Biochemist: The target is an LVIVD repeat protein from Methanosarcina, possibly just one domain of it: MLFFDNDYRTVFGAASDPKVNMEPVGHFGGKTDAVDAAGNYAYVGQGQDLLILDITNPSSPVLMSMSMTKRLVGDIEISGNYACVANGDNGLSIIDISNPSSPTIKGYYAGSARYVSVSGNYAYVADLNGLMIIDISNSSSPVLKGS

The starting design is a 70-residue minibinder: MEYSPAVLQQARRIFLRKMAEDILAGKLKWEMSPESTEKYAEQALEELEGKYDAASVDGGKAKFYRPVKQ

Here is the predicted structure of the unmutated complex.
């Protein structure tokens, strides 16, 4: 059984944590469940909404758009011109973010999605019950490749 | 000894990818086990060294980060 939060904390707690060479430089208010950053933009999940912020100056974010998705935006990873969203009971949502002022939904893959990770042409979508490996090379027609 | 939210976010992404890569290669076809979980967590930690996400959820808010100047 896959226990992401508990298993990570248990395993990572057994290994020493080297001090990460980073400092906070800004924030954005509102109850937030997910965020990812790419280039000069941040992609923020607040409830069912995807927000896109211009963070060219991270101490002064500028809201570019707010778009309602089908369910909770629980996790986000950006890949190129797409945001891959773990959209809860609605599964994986793939959102075209090439225009940050007007994101559009491009595709879906049904399932249960708590976490998402993206590498190459694959999205790795997980919840407490398992891991889906989804080919996203055609963003409008994602295809399950393994689980 | 807690990892920061930005570090944990990156570690989770690496963990998922490495697991998926082995599933696709036919190297992981069995039920998940404590041994398998520990293996991929250790691999994630090795790849993670010094990396973090530039944004994470911290205290229920979006926070943004940059490298500390040397």
């Amino acid at each position: 059984m896959l226990f992401f939060d508990n298993d990570y904390r248990t395993v990572f707690g057994a290994a020493s944590d080297p001090k990460v060479n980073m400092e906070p430089v800004g924030h954005f208010g509102g109850k937030t469940d997910a965020v990812d950053a790419a280039g000069n933009y941040a992609y923020v999940g607040q409830g069912q909404d995807l927000l896109i912020l211009d963070i060219t100056n991270p101490s002064s974010p500028v809201l570019m758009s707010m778009s309602m998705t089908k369910r909770l935006v629980g996790d986000i990873e950006i890949s190129g011109n797409y945001a891959c969203v773990a959209n809860g009971d609605n599964g994986l949502s793939i959102i075209d973010i090439s225009n940050p002022s007007s994101p559009t939904i491009k595709g879906y893959y049904a399932g249960s999605a708590r976490y998402v990770s993206v590498s190459g042409n694959y999205a790795y979508v997980a919840d407490l019950n398992g891991l889906m490996i989804i080919d996203i090379s055609n963003s409008s027609s994602p295809v399950l490749k393994g689980s | 000894m807690e990892y920061s939210p930005a570090v944990l976010q990156q570690a989770r992404r690496i963990f998922l990818r490495k697991m998926a890569e082995d599933i696709l290669a036919g190297k992981l076809k069995w039920e998940m086990s404590p041994e398998s979980t520990e293996k991929y967590a250790e691999q994630a930690l090795e790849e993670l060294e010094g990396k973090y996400d530039a944004a994470s959820v911290d205290g229920g808010k979006a926070k943004f980060y940059r490298p500390v100047k040397q």

Where does it sit?

Structural biologist: Its first helix lies across target strands bearing the acidic D36, D75 and E77, reaching Y124 and I133. Its second strand pairs with the target's backbone between E23 and F28. All structures and binding outcomes here are computational estimates, and none has been measured.

Biochemist: The first trial makes L45R, K63Y and V68I. What did those residues touch?

Structural biologist: L45, in the second helix, rested on the target's F12. K63, in the second strand, grazed G26 and H27, and V68, just beyond it, lay along N21 to E23. The set is predicted to be beneficial and becomes the parent, the best design so far, on which further substitutions are made. R45 moves to the target's K19 and V20, Y63 packs against H27, and I68 keeps the backbone pairing with N21. Aromatic packing on histidine may help, though no substitution is isolated.

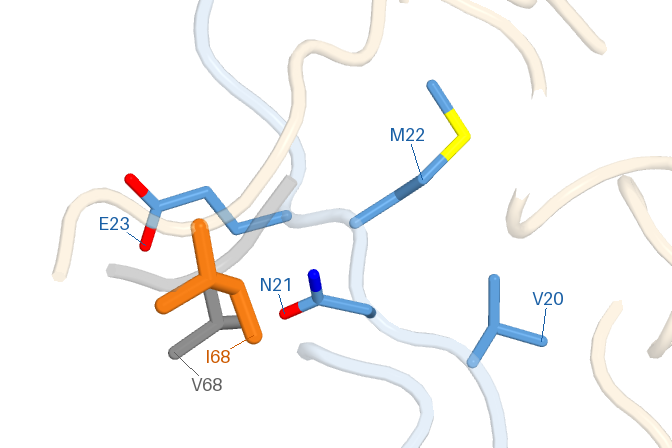
V68I beside the target's V20 to E23, with the old side chain gray, the new one orange and target residues blue. The close-ups each come from a single predicted structure, whose polar contacts are dashed; some don't hold up in repeat predictions, and the text doesn't count them.

Biochemist: What about S4A, M32L and E49A?

Structural biologist: S4, near the N-terminus, hydrogen-bonded to the target's D17, loop residue M32 touched F3, and E49 in the second helix touched N21. The combination is predicted to be neutral, so the parent stays. L32 still meets the target's F3, while A4 and A49 have little or no contact, suggesting their former contacts matter little.

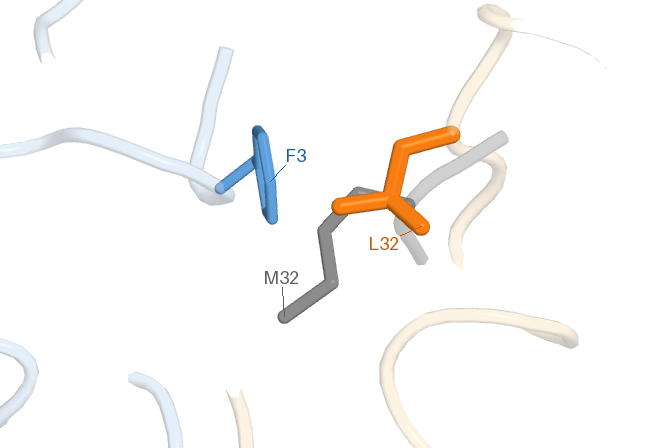
M32L near the target's F3, with the old binder overlaid on the new pose.

Biochemist: And P5N, A20L and A55R?

Structural biologist: In the first helix, P5 had no lasting partner and A20 sat against the target's Y124 and I133. A55, in the first strand, sat against V35 and D36. Predicted affinity falls sharply. No reliable pose emerges, so it is only a guess that the alanines lack room to grow.

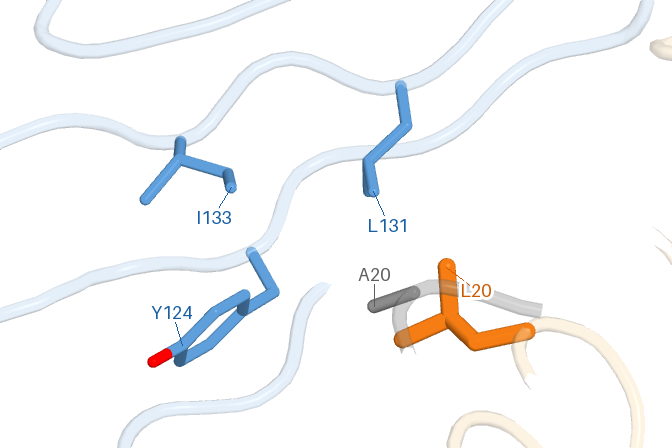
A20L with the target's Y124, L131 and I133.

Biochemist: How do A55V, A62G and P67D fare?

Structural biologist: Besides A55 on the target's V35 and D36, these affect the second strand, where A62 paired with F28 and touched V35, and P67 touched M22. They are predicted to be strongly deleterious, again without a trustworthy pose. Glycine could loosen the strand, and aspartate is a poor partner for methionine.

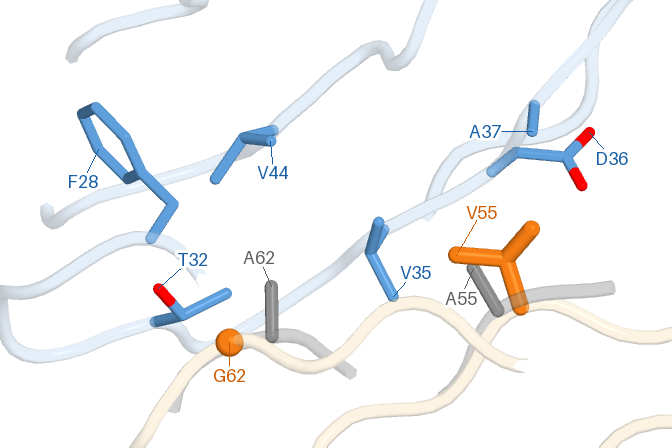
A62G and A55V near the target's F28, V35 and D36.

Biochemist: Next come S4G, R12E and F64W.

Structural biologist: S4 bonded to the target's D17. R12, in the first helix, formed a salt bridge with D75 and touched F4 and Y115. F64 paired its backbone with V25 and G26, its ring lying among H27, F28, A42, I55 and P58. Predicted affinity falls. W64 reaches additional target residues, but G4 loses contact and E12 only brushes Y8. Reversing the charge near an acidic patch may outweigh any extra packing.

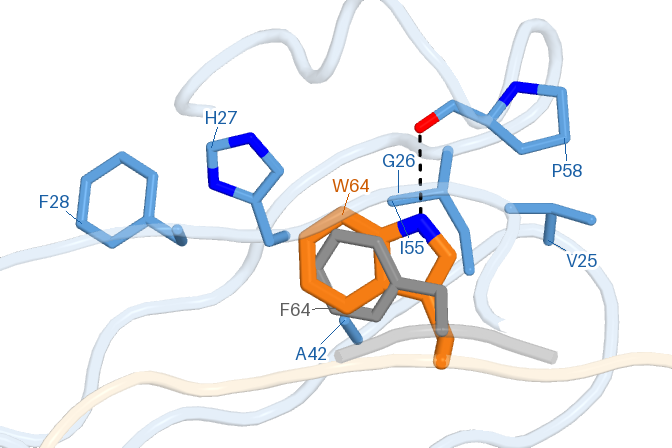
F64W among the target's F28, A42, I55 and P58.

Biochemist: What happens with M19Q, Y52R and D53I?

Structural biologist: M19, in the first helix, leaned on the target's L131. In the loop before the first strand, Y52 skimmed M22, while D53 touched A37 and bonded to the G39 backbone. Predicted affinity rises substantially, making this the parent. The pose shifts: R52 hydrogen-bonds to the target's N40 and the backbones of G39 and I55, I53 packs against I55 and P58, and Q19 hardly reaches L131. Arginine suits exposed backbone carbonyls and isoleucine suits a nonpolar patch, so the loop plausibly explains the gain, though the substitutions came together.

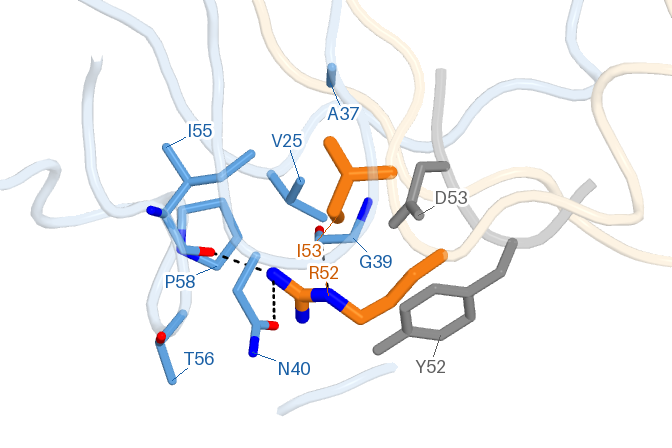
D53I and Y52R near the target's G39, N40, I55 and P58.

Biochemist: Then M32I, K61D and Y65L?

Structural biologist: M32 had no stable partner in this parent. In the second strand, K61 brushed the target's F28, G30 and T32, and Y65 covered M22 to P24. These are predicted to be deleterious. I32 finds the target's Y115, D61 stays peripheral and L65 keeps the same neighbors. The binder's S4 and V7 leave the target's M22, but the contacts offer no clear cause.

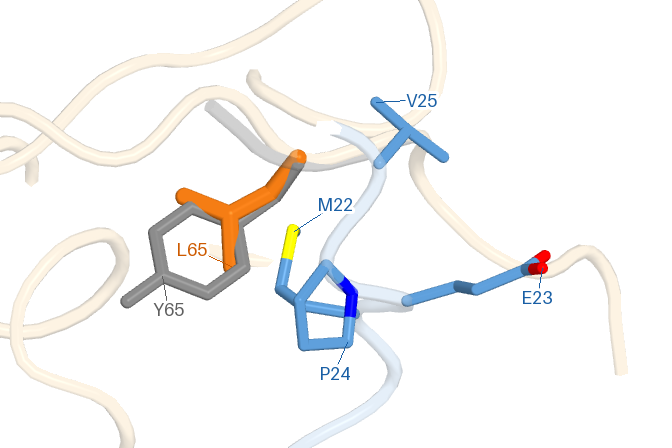
Y65L alongside the target's M22 to V25.

Biochemist: What of E2I, L24R and R66K?

Structural biologist: E2 grazed the target's K19, and L24 in the first helix touched I133. R66, in the second strand, met E23 through both backbone and salt bridge, and touched V25. Predicted affinity is essentially unchanged, and the parent is retained. I2 remains marginal, R24 still touches the target's I133, and K66 keeps only the backbone pairing. That salt bridge therefore looks dispensable.

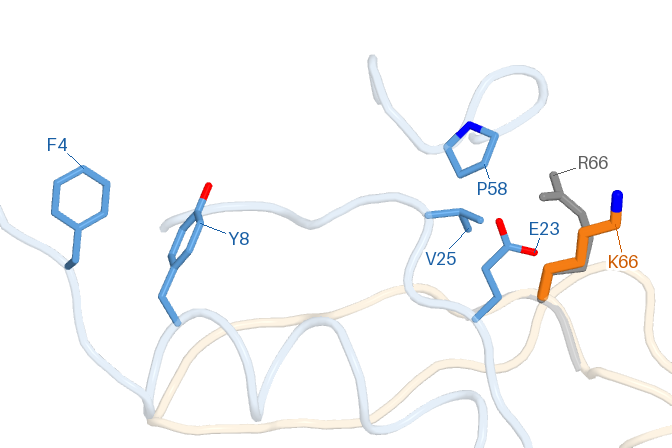
R66K near the target's E23 and V25.

Biochemist: How about M1Y, R13V and P67E?

Structural biologist: M1 skimmed the target's K19, and P67 touched M22. R13, in the first helix, made salt bridges with D36 and E77 and hydrogen bonds with I76 and S117. The predicted effect is severely deleterious. V13 retains just its backbone bond to the target's S117, while Y1 and E67 make glancing contact. Losing the arginine is the likeliest cause, since valine has neither its reach nor its charge.

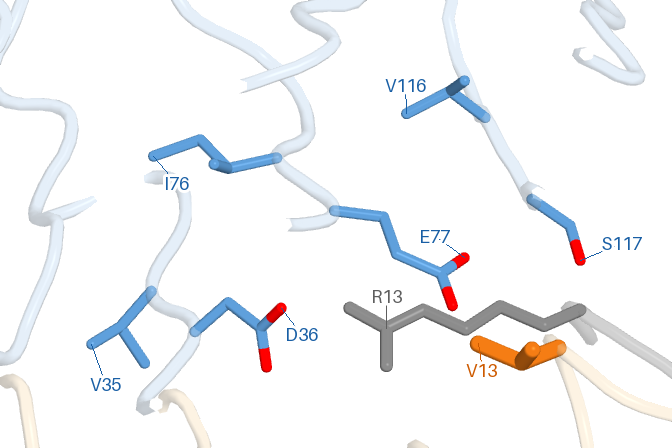
R13V facing the target's D36, I76, E77 and S117.

Biochemist: And V57Y, A62W and I68N?

Structural biologist: V57, in the first strand, rested on the target's T32 and A34. A62 paired with F28 and touched V35, and I68 lay against N21 and E23. Here predicted affinity drops steeply. Y57 shifts to the target's D33, and N68 adds a bond to V20. W62 touches more of the target but loses the backbone pairing with F28, so its bulk may pry the strands apart.

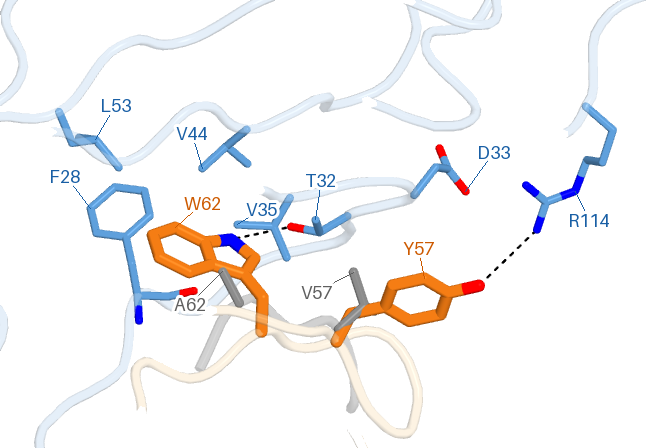
A62W and V57Y around the target's F28, T32, D33 and V35.

Biochemist: What do Q9M, L16A and Y65R do?

Structural biologist: In the first helix, Q9 bonded to the target's V35 backbone and L16 covered Y115 to S117. Y65 lay over M22 to P24. Together they are predicted to be deleterious. R65 keeps those neighbors, but M9's side chain cannot make glutamine's hydrogen bond, and A16 scarcely reaches the surface. Either loss could loosen the helix's hold.

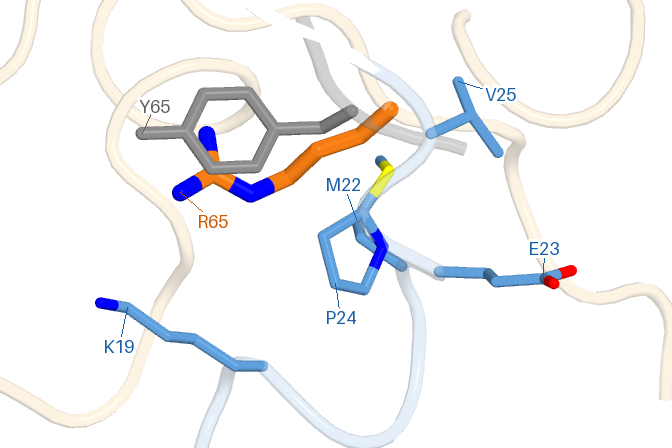
Y65R beside the target's M22 to P24.

Biochemist: Now R45M, R52L and V57P.

Structural biologist: R45 touched the target's N21 in this parent, R52 bonded to G39, N40 and I55, and V57 met T32 and A34. Predicted affinity declines. M45 moves to the target's K19 and V20, L52 touches I55 without the hydrogen bonds, and P57 loses contact. This fits a polar role for R52, although proline may also distort the strand.

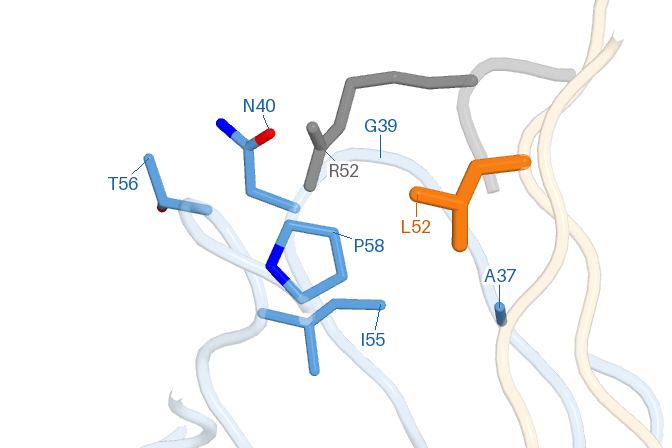
R52L near the target's G39, N40 and I55.

Biochemist: What about E2G, A62Q and Y65R?

Structural biologist: E2 was barely at the target's K19, A62 paired with F28, and Y65 covered M22 to P24. A large fall in affinity is predicted. G2 stays marginal and R65 keeps its neighbors. Q62 bonds to the target's F28, but the backbone-to-backbone pairing disappears, as does the binder's Y63 contact with H27. Disturbed strand pairing is again a plausible reason.

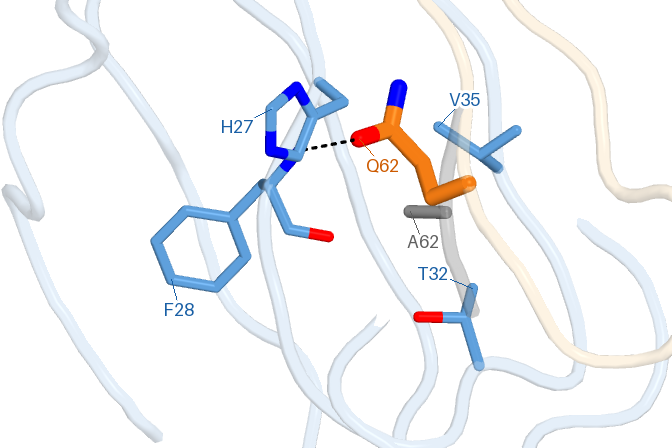
A62Q with the target's H27, F28, T32 and V35.

Biochemist: And R45D, A55E and F64Y?

Structural biologist: R45 met the target's N21, A55 met V35 and D36, and F64 filled the pocket by A42, I55 and P58. They are predicted to be highly deleterious. The pose moves, D45 and E55 make only slight contact, Y64 loses the target's P58, and the binder's R12 loses its salt bridge. Glutamate may be both too large and wrongly charged beside the target's D36.

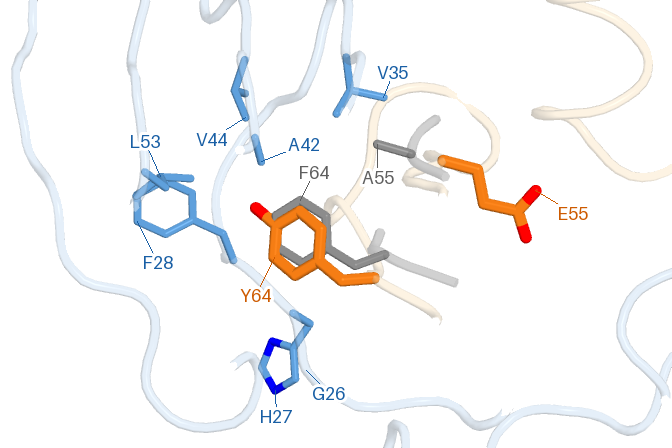
F64Y and A55E near the target's F28, V35 and A42.

Biochemist: How do V7E, K61Y and F64H compare?

Structural biologist: V7, in the first helix, touched the target's M22, K61 was peripheral near T32, and F64 occupied its pocket. Predicted affinity falls a long way, with no dependable pose to inspect. Polar replacements for V7 and F64 may suit their largely nonpolar surroundings poorly.

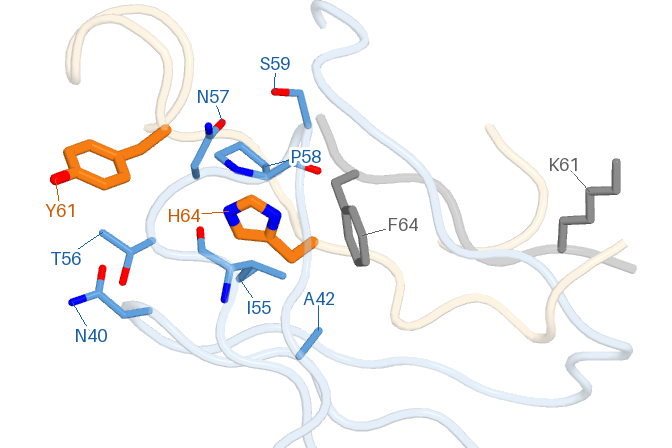
F64H and K61Y, overlaid on the parent's pose, with the target's A42, I55 and P58.

Biochemist: Then V7S, R45Y and Y65L?

Structural biologist: V7 touched the target's M22, R45 touched N21, and Y65 spanned M22 to P24. The prediction is deleterious. S7 loses contact, Y45 meets the target's N21 and M22, and L65 keeps its partners. Poorer coverage of that methionine might matter, but the contacts don't settle it.

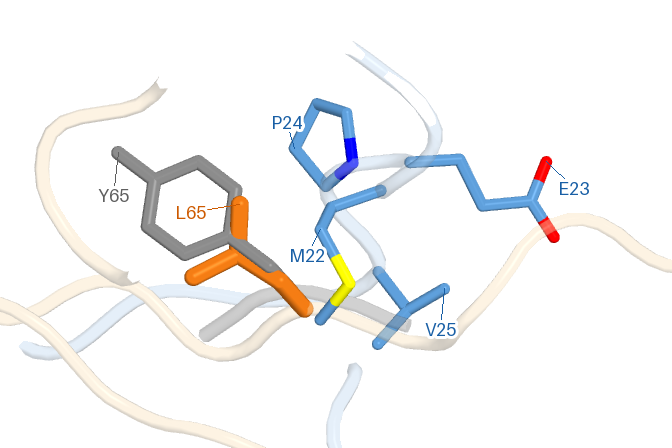
Y65L against the target's M22 to V25.

Biochemist: What happens with A20E, L24M and A55I?

Structural biologist: A20 sat on the target's Y124 and I133, L24 on I133, and A55 on V35 and D36. Predicted affinity drops markedly. E20 loses the target's Y124, M24 disengages, and the binder's I55 extends to A37. The R12 salt bridge also goes, so the larger side chains may be displacing the binder.

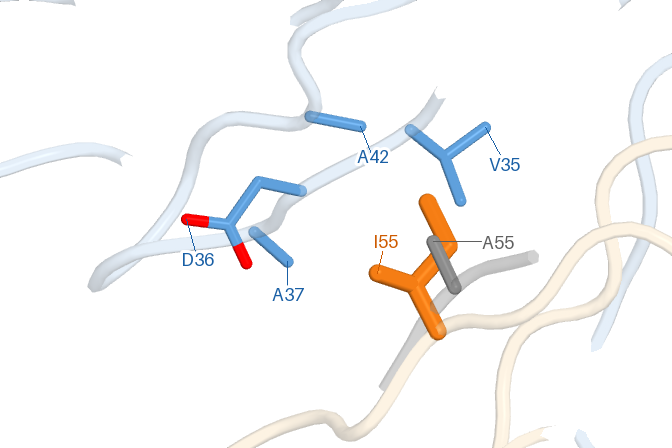
A55I against the target's V35, D36, A37 and A42.

Biochemist: And E2S, V57I and A62L?

Structural biologist: E2 grazed the target's K19, V57 touched T32 and A34, and A62 paired with F28 beside V35. This set is predicted to be deleterious. S2 remains marginal, while I57 and L62 both broaden their packing, and the F28 pairing survives. However, the binder's R12 loses D75 and its A55 loses D36, suggesting that extra bulk costs contacts elsewhere.

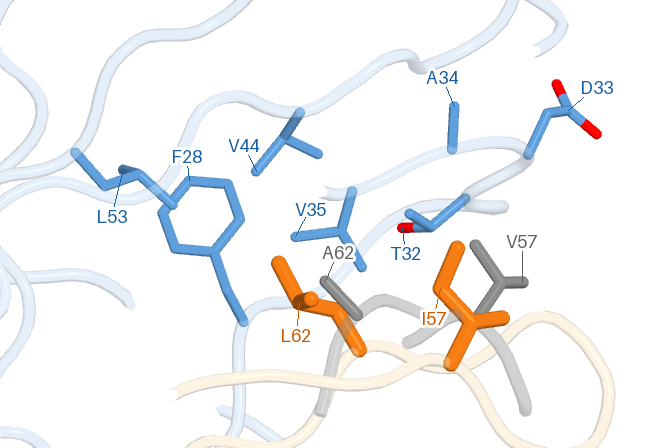
A62L and V57I near the target's F28 and T32 to V35.

Biochemist: Which design comes out best overall?

Structural biologist: The one carrying L45R, K63Y and V68I together with M19Q, Y52R and D53I. It is predicted to bind far better than the start, with a confidently modelled interface: MEYSPAVLQQARRIFLRKQAEDILAGKLKWEMSPESTEKYAEQAREELEGKRIAASVDGGKAYFYRPIKQ

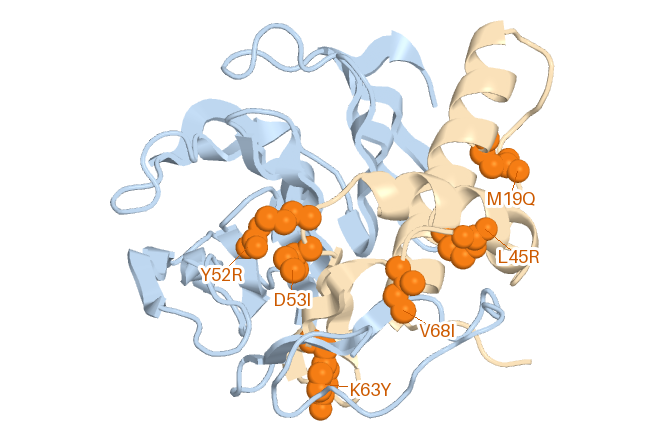
The whole final complex, with the target pale blue, the binder pale orange and side chains that differ from the start as orange spheres.

Biochemist: So what does this target want from a binder?

Structural biologist: With the caveat that substitutions always came in groups, the predictions favor a helix presenting R12 and R13 to the target's D75, D36 and E77, supported by Q9's hydrogen bond and nonpolar L16. They favor a second strand paired with the target's backbone, with phenylalanine at binder position 64 and probably tyrosines on either side. In the binder's loop, they favor arginine at 52 for the target's G39, N40 and I55, and isoleucine at 53 for its I55 and P58.

Binder positions 20, 55 and 62 appear to need alanine, since every set replacing one lowers predicted affinity, including one with glycine at 62. Positions 24 and 66 look more tolerant. The predictions argue against removing the positive charges facing the acidic patch, putting polar groups on nonpolar surfaces, and adding bulk where the binder already fits closely.